# Minibinder variants against a MerR-type protein

The target is an HTH merR-type domain-containing protein from Bacillales, possibly one domain of it: MEPTFSIAEISQKSGFSYDTIRYYVKIGLLPSAKRKENGHREYGRAHLERLIFISHLKRTGMPLKEIERYMSLASTHNYENCYSVLYEHKLHIESQMAEMKTTLEVVNYKLLHFKDLMKQSGLGGD

The starting minibinder has 66 residues: MSEEEKEREEAKKKIIEVLSRRTGVSEEEAEAVFEEYLGDRMGEMTVDWLPYYQFGLAERIEKKKQ

Computed backbone of the complex, before any changes:
């Protein structure tokens, strides 16, 4: 028998608020939750796995709309385009890394130039 | 075989085709890598998550070419 979770448990395990989890169900990003005999909703392994996956993609800066696109492609077995969505996101991250490297090089240059200026002017003092 | 297990096997086949096409290796080579890294885990996940691993599997295939 697979484990089930209350809203509080799945919120704690996933890091998402109750409102976010309910919103993801509303827009179809998560499947509907089943009700227990006491009327409370229960969530399954599939909900947790999907929330963890969404969490990882969000941390990389992927917009929710692109996450929705990926999940839609996966649900229709369009695995070639699932690959493409992830690949394009990788290219975006690599572009961001290149920009950060250039920024770091500028900072390093300014630090070296500042040291040279201090040596030439004597501002680095005795 | 359960309907979910059948869906997993169908998804696996399709993923191997994507991997072979993208990396240029045979489907047999792609399947071997799939089995090495996901074979024991495949039954533990819902079928919807299998395509997520395509990118990581392709990278593993590329490393084995070296």
């Amino acid at each position: 028998m697979e484990p089930t979770f209350s809203i509080a448990e799945i919120s704690q395990k996933s890091g998402f608020s109750y409102d976010t989890i309910r919103y993801y169900v509303k827009i179809g990003l998560l499947p509907s939750a089943k009700r227990k005999e006491n009327g409370h909703r229960e969530y399954g392994r599939a909900h947790l796995e999907r929330l963890i996956f969404i969490s990882h993609l969000k941390r990389t800066g992927m917009p929710l709309k692109e996450i929705e696109r990926y999940m839609s492609l996966a649900s229709t077995h369009n695995y070639e385009n699932c690959y493409s969505v992830l690949y394009e996101h990788k290219l975006h991250i690599e572009s961001q890394m290149a920009e950060m490297k250039t920024t770091l090089e500028v900072v390093n240059y300014k630090l070296l130039h500042f040291k040279d200026l201090m040596k030439q002017s004597g501002l680095g003092g005795d | 075989m359960s309907e979910e297990e059948k869906e997993r096997e169908e998804a696996k086949k399709k993923i191997i085709e994507v991997l072979s096409r993208r990396t240029g290796v045979s489907e047999e080579e792609a399947e071997a890598v799939f089995e090495e890294y996901l074979g024991d885990r495949m039954g533990e996940m819902t079928v919807d998550w299998l395509p997520y691993y395509q990118f990581g599997l392709a990278e593993r295939i590329e490393k084995k070419k070296q």

The site is mostly helical. Binder helix 1 lies against target H77, Y79, E80, Y83 and S84. Binder helix 3 runs from target E49, R50 and F53, past Y70, Y79 and C82, to Y83, Y87 and K90.

All structures and outcomes here are computed predictions, plausible but untested by experiment. Each design is compared with its parent, the best design so far. Changes are always in the binder, and target residues are marked as such.

## Helix 1 and the start of helix 3

Design 1 combines I15->V, V18->Y and R22->P, and the modelled interface deteriorates sharply. In the parent, I15 and V18 rest against target Y79, while R22 forms a salt bridge with target E80 and a hydrogen bond with target S84. The variant cannot be placed reliably. Proline may disrupt helix 1 and tyrosine may crowd it, but their effects are not separated.

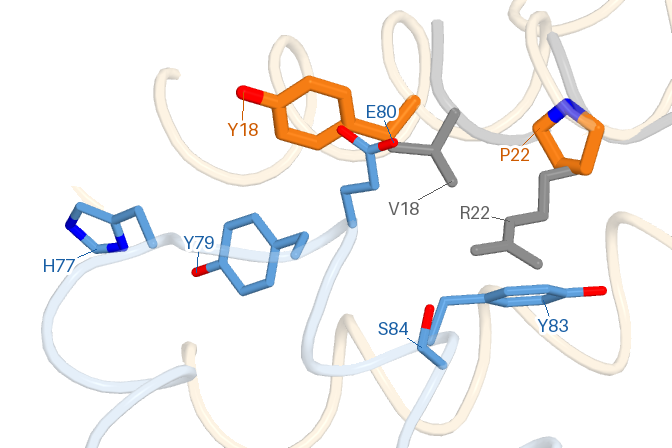
V18->Y and R22->P near target Y79, E80 and Y83, with old side chains gray, new ones orange and target residues blue. Here and below, any dashes link polar atoms that lie close in one sampled model; the text counts only contacts that most of the models share.

With R22->L, M45->Q and Y52->R, design 2 has a far poorer modelled interface and no dependable placement. Leucine cannot supply the polar bonds of R22, and arginine puts a charge where the Y52 ring meets target F53. Either could matter; loop residue M45 only grazes target R45 in the parent.

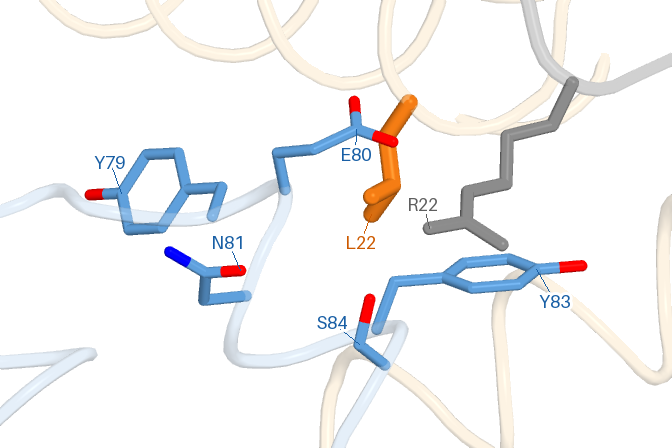
R22->L near target E80, Y83 and S84, with the variant laid onto the parent's pose.

Design 3 makes D48->F alone, and the modelled interface deteriorates. D48 pairs with target R50 through a salt bridge that phenylalanine cannot form. That loss may be the cost in this parent, although the variant's position is too uncertain to show what the ring does.

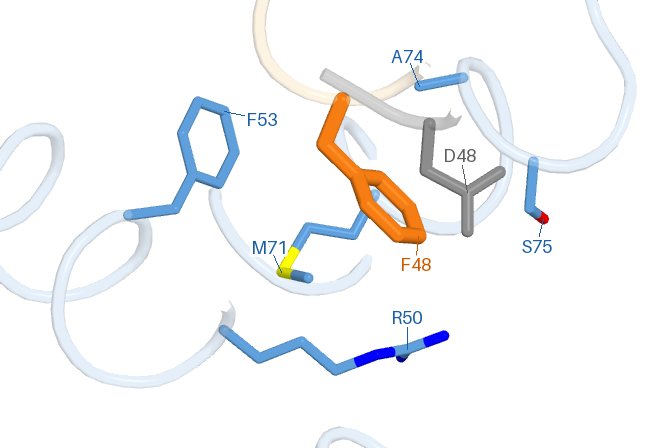
D48->F near target R50, F53, M71 and A74.

Design 4 makes P51->A, and the modelled interface improves. Alanine keeps proline's contacts with target Y79 and C82. Elsewhere, E7 now reaches target H77, and D48 gains contact with target F53 and a backbone hydrogen bond to target Y70. Restoring a backbone NH and shrinking the side chain may let helix 3 settle better. This design becomes the parent.

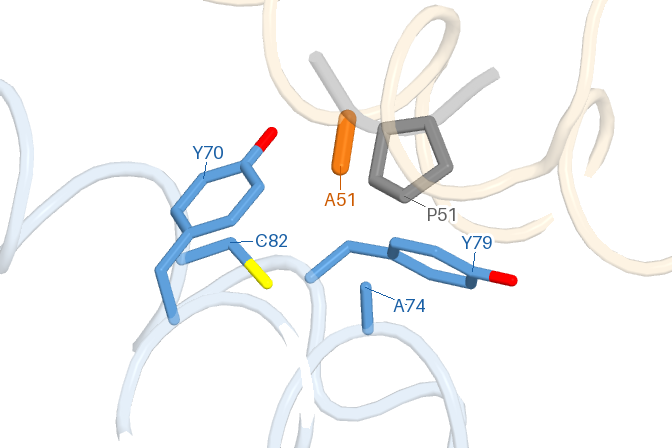
P51->A among target Y70, A74, Y79 and C82.

## The charged residues of helices 1 and 2

K14->R, R22->P and E44->M come together in design 5, whose modelled interface deteriorates severely, leaving no trustworthy pose. In the parent, K14 lies against target H77 and Y79, and E44 hardly reaches target E49. Arginine preserves the charge at 14, whereas proline again removes the polar side chain at 22 and may bend the helix, making it the likeliest suspect.

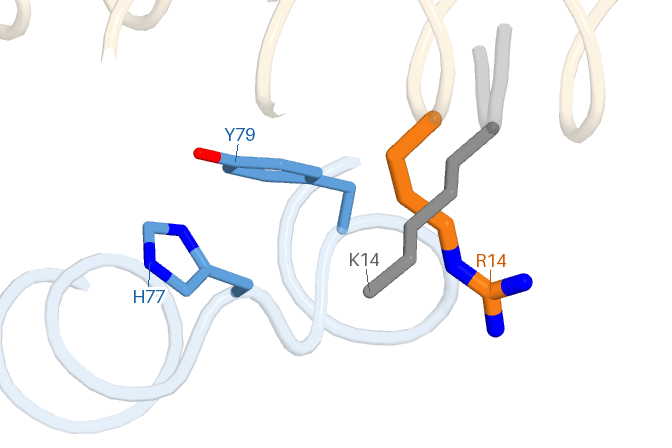
K14->R beside target H77 and Y79.

Design 6 carries K14->T, R21->H and E44->N; the modelled interface deteriorates. The shorter T14 retains target Y79 but loses target H77, and H21 only brushes target E80, where arginine makes a salt bridge. V18 also loses target Y79. New contacts, including a backbone hydrogen bond between N44 and target R45, apparently do not compensate.

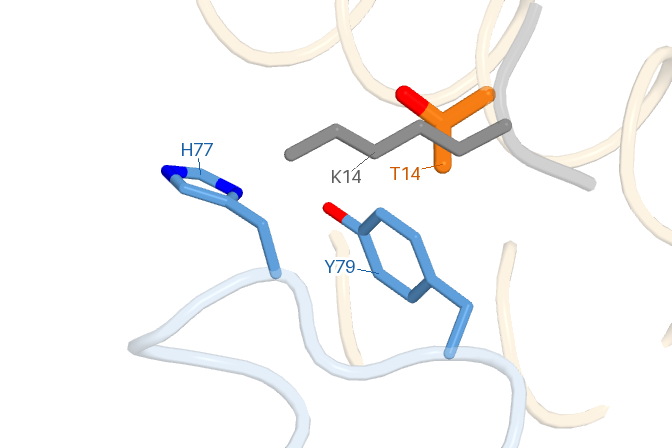
K14->T beside target H77 and Y79.

With E4->R, design 7 improves the modelled interface. E4 has no lasting target contact, but arginine forms a salt bridge with target E49 and lies along target R45. The added contacts seem to outweigh having two positive charges close together. R4 is carried forward.

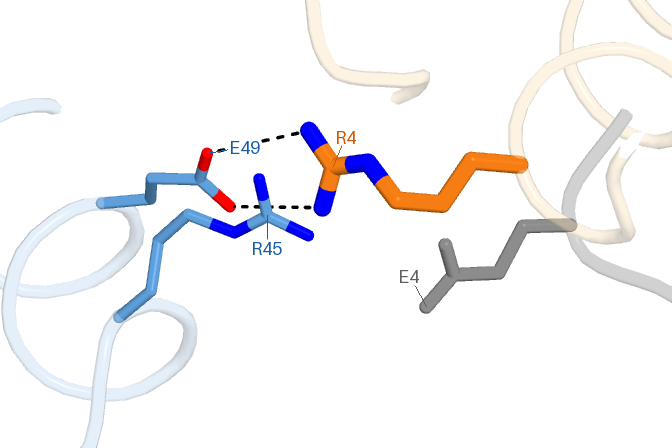
E4->R near target R45 and E49.

## Helix 3 and the surface from target F53 to Y83

In design 8, R4->K, W49->S and F55->Y make the modelled interface deteriorate greatly. Lysine holds none of arginine's contacts despite sharing its charge. S49 hydrogen-bonds to target E49 but gives up tryptophan's packing against target F53 and H56. Y55 merely skims target L86, whereas F55 contacts target Y83, Y87 and K90. The whole binder shifts, so these losses cannot be assigned to individual changes.

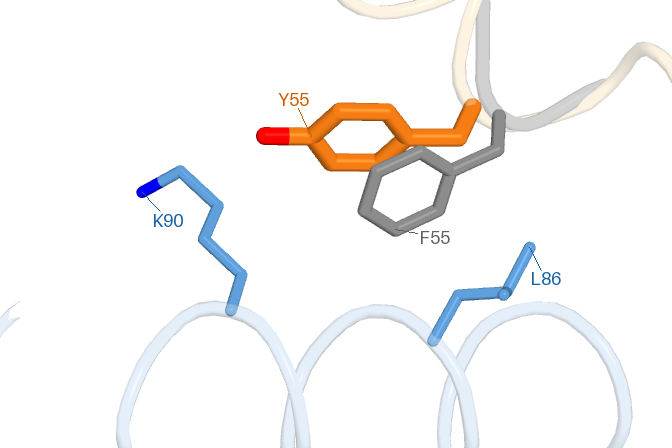
F55->Y near target L86 and K90, with the parent laid onto the new pose.

Design 9 combines T46->S, D48->F and F55->V, and the modelled interface improves. F48 trades the salt bridge for packing against target R50, F53, M71 and A74, a largely nonpolar patch suited to a ring, and keeps the backbone hydrogen bond to target Y70. S46 loosens contact with target E49. V55 retains only target Y83, while E59 gains a salt bridge with target K90.

All three changes pass into the parent. Since D48->F alone is unfavorable in design 3, its value may depend on its companions or on the inherited A51 and R4.

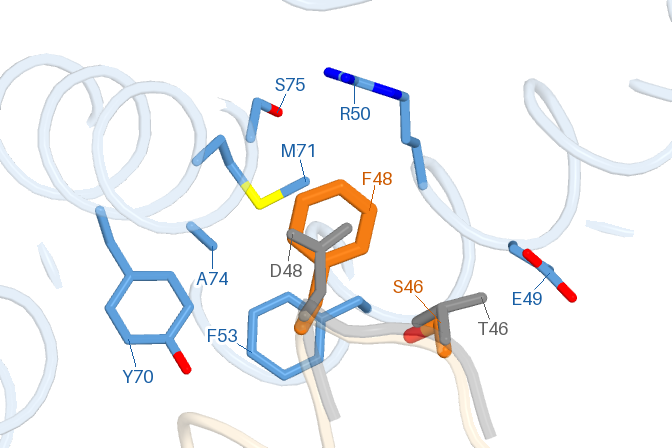
D48->F and T46->S near target E49, R50, F53, M71 and A74.

The modelled interface deteriorates with Q54->M, the only change in design 10. Methionine still lies against target Y79 and Y83 but cannot make glutamine's hydrogen bond to the backbone of target Y79. This suggests that the amide contributes something packing alone does not replace.

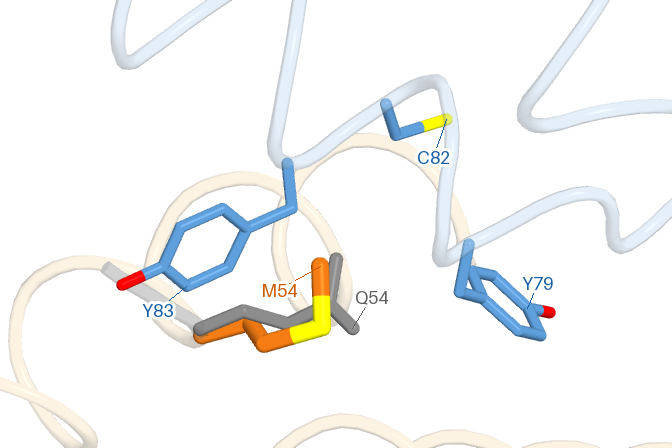
Q54->M beside target Y79, C82 and Y83.

Design 11 introduces V18->Y, Q54->E and V55->I, and the modelled interface deteriorates steeply, with no reliable placement. Tyrosine adds bulk where V18 meets target Y79 and E80, as isoleucine does beside target Y83. Glutamate resembles glutamine in shape but is charged and lacks its hydrogen-bond donor. Crowding and a polar mismatch could both contribute.

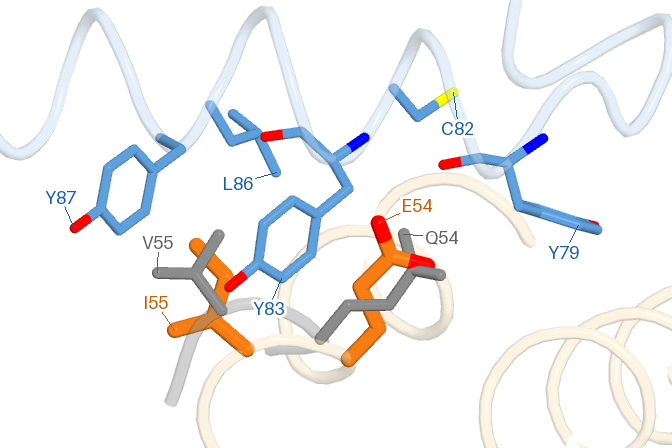
Q54->E and V55->I near target Y79, Y83 and L86.

After W49->T, A51->S and Q54->L in design 12, the modelled interface deteriorates. T49 scarcely reaches target F53, and Y52 loses its packing and hydrogen bond with target H56. S51 gains hydrogen bonds to target Y70 as F48 loses its own. L54 contacts target Y79, C82 and Y83 without the backbone bond. The new interactions apparently fall short of those lost.

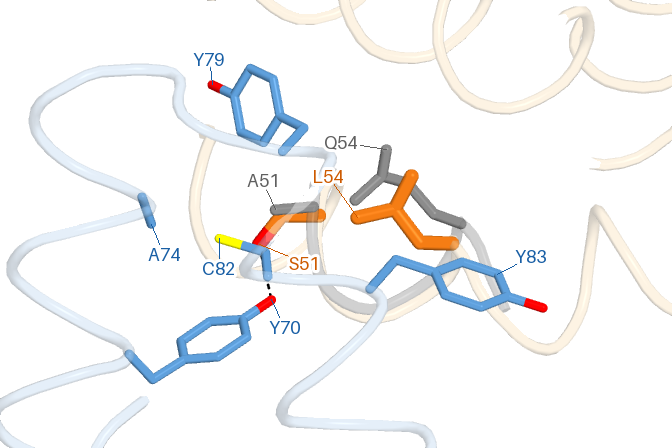
A51->S and Q54->L among target Y70, Y79, C82 and Y83.

## The surroundings of target Y79, H56 and A74

Design 13 brings A11->V, R22->S and V47->W, and a large deterioration of the modelled interface follows. Its pose is uncertain. In the parent, A11 sits against target Y79 and V47 lightly touches target A74 and Y79, so larger residues may crowd this area. Serine is also too short and uncharged to replace R22.

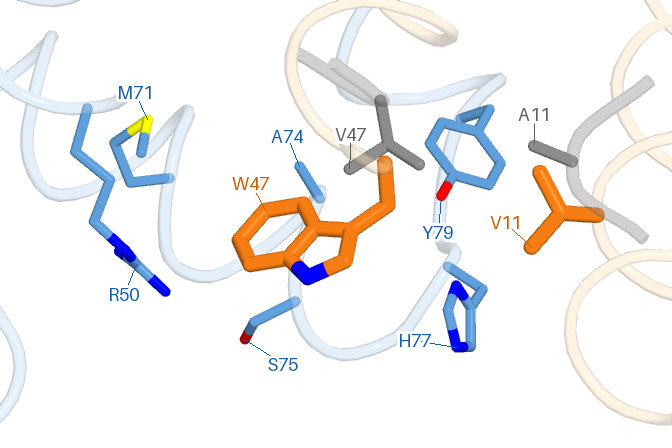
V47->W and A11->V near target A74, H77 and Y79.

Design 14 isolates W49->S, and the modelled interface deteriorates. Serine leaves only marginal contact with target F53, where tryptophan covers both target F53 and H56. Y52 also loses target H56, as in design 12, and K14 loses target H77. The large ring may therefore support neighboring contacts as well as make its own.

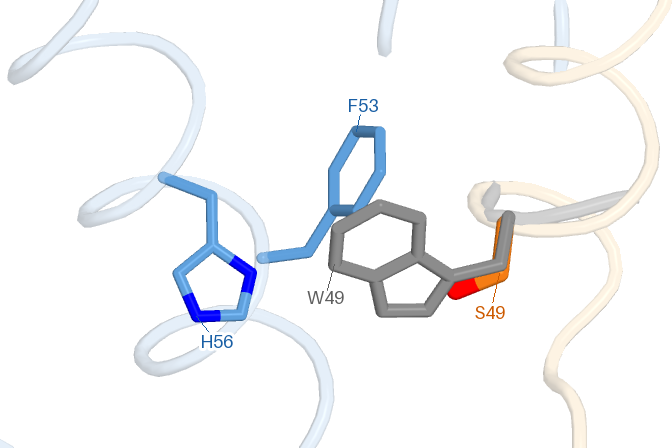
W49->S beside target F53 and H56.

With E7->R, A51->L and E59->P in design 15, the modelled interface deteriorates drastically. Positions 7 and 59 lose target H77 and K90 respectively, and L51 leaves target Y79 and C82 for a glancing contact with target L86. The binder shifts, and R4 loses its salt bridge. Leucine may be too large for alanine's space, and proline may distort helix 3.

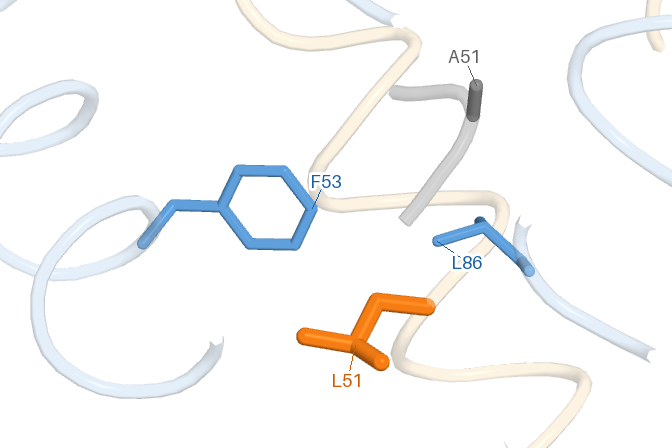
A51->L near target F53 and L86, with the parent laid onto the new pose.

Design 16 makes V47->P, and the modelled interface deteriorates. Valine only grazes target A74 and Y79, and proline still grazes the latter, so the contacts explain little. A backbone constraint at the start of helix 3 is one possibility.

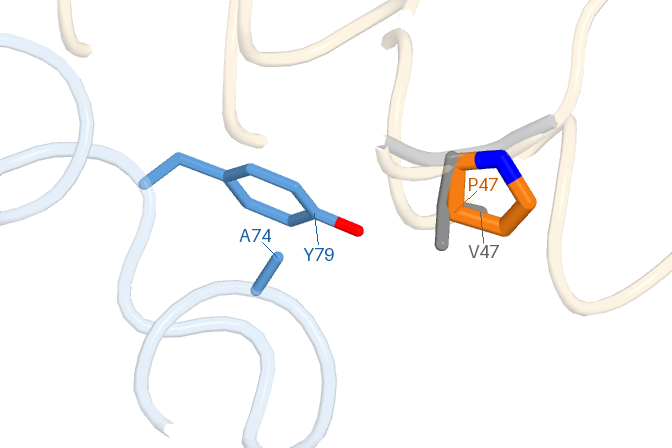
V47->P beside target A74 and Y79.

## The whole interface

Design 9 is the best overall, carrying E4->R, T46->S, D48->F, P51->A and F55->V. Its interface is confidently predicted and greatly improved over the start.

Its sequence is: MSEREKEREEAKKKIIEVLSRRTGVSEEEAEAVFEEYLGDRMGEMSVFWLAYYQVGLAERIEKKKQ

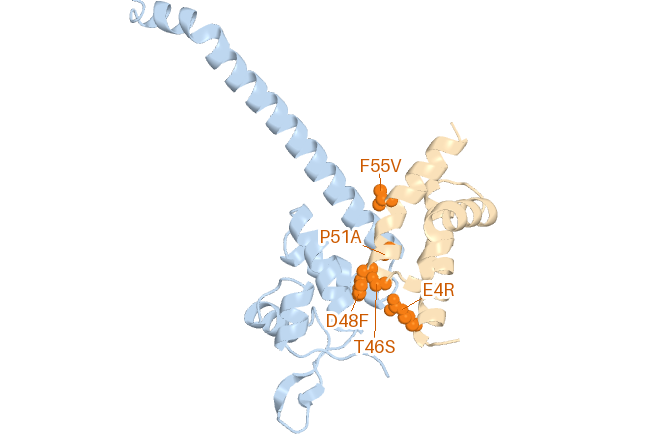
The final complex, with the target pale blue, the binder pale orange and side chains that differ from the start as orange spheres.

On helix 3, the predictions favor aromatic residues around target F53: W49, Y52 and, in the final combination, F48. They favor a small alanine at 51 against target Y79 and C82, and glutamine at 54 to bond with the target backbone. Compact V55 and A58 meet target Y83, while acidic E59 pairs with target K90.

On helix 1, they favor A11, I15, V18 and the long K14 around target Y79, with arginine at 4 for target E49 and at 21 and 22 for target E80. Single changes support R4, W49, A51 and Q54; the other preferences rest on contacts and combined changes.

The predictions disfavor proline at 47 or 51, a small residue at 49 and loss of the amide at 54. Less directly, they argue against replacing R22, placing proline at 59, or adding bulk at 11, 18, 47 or 51.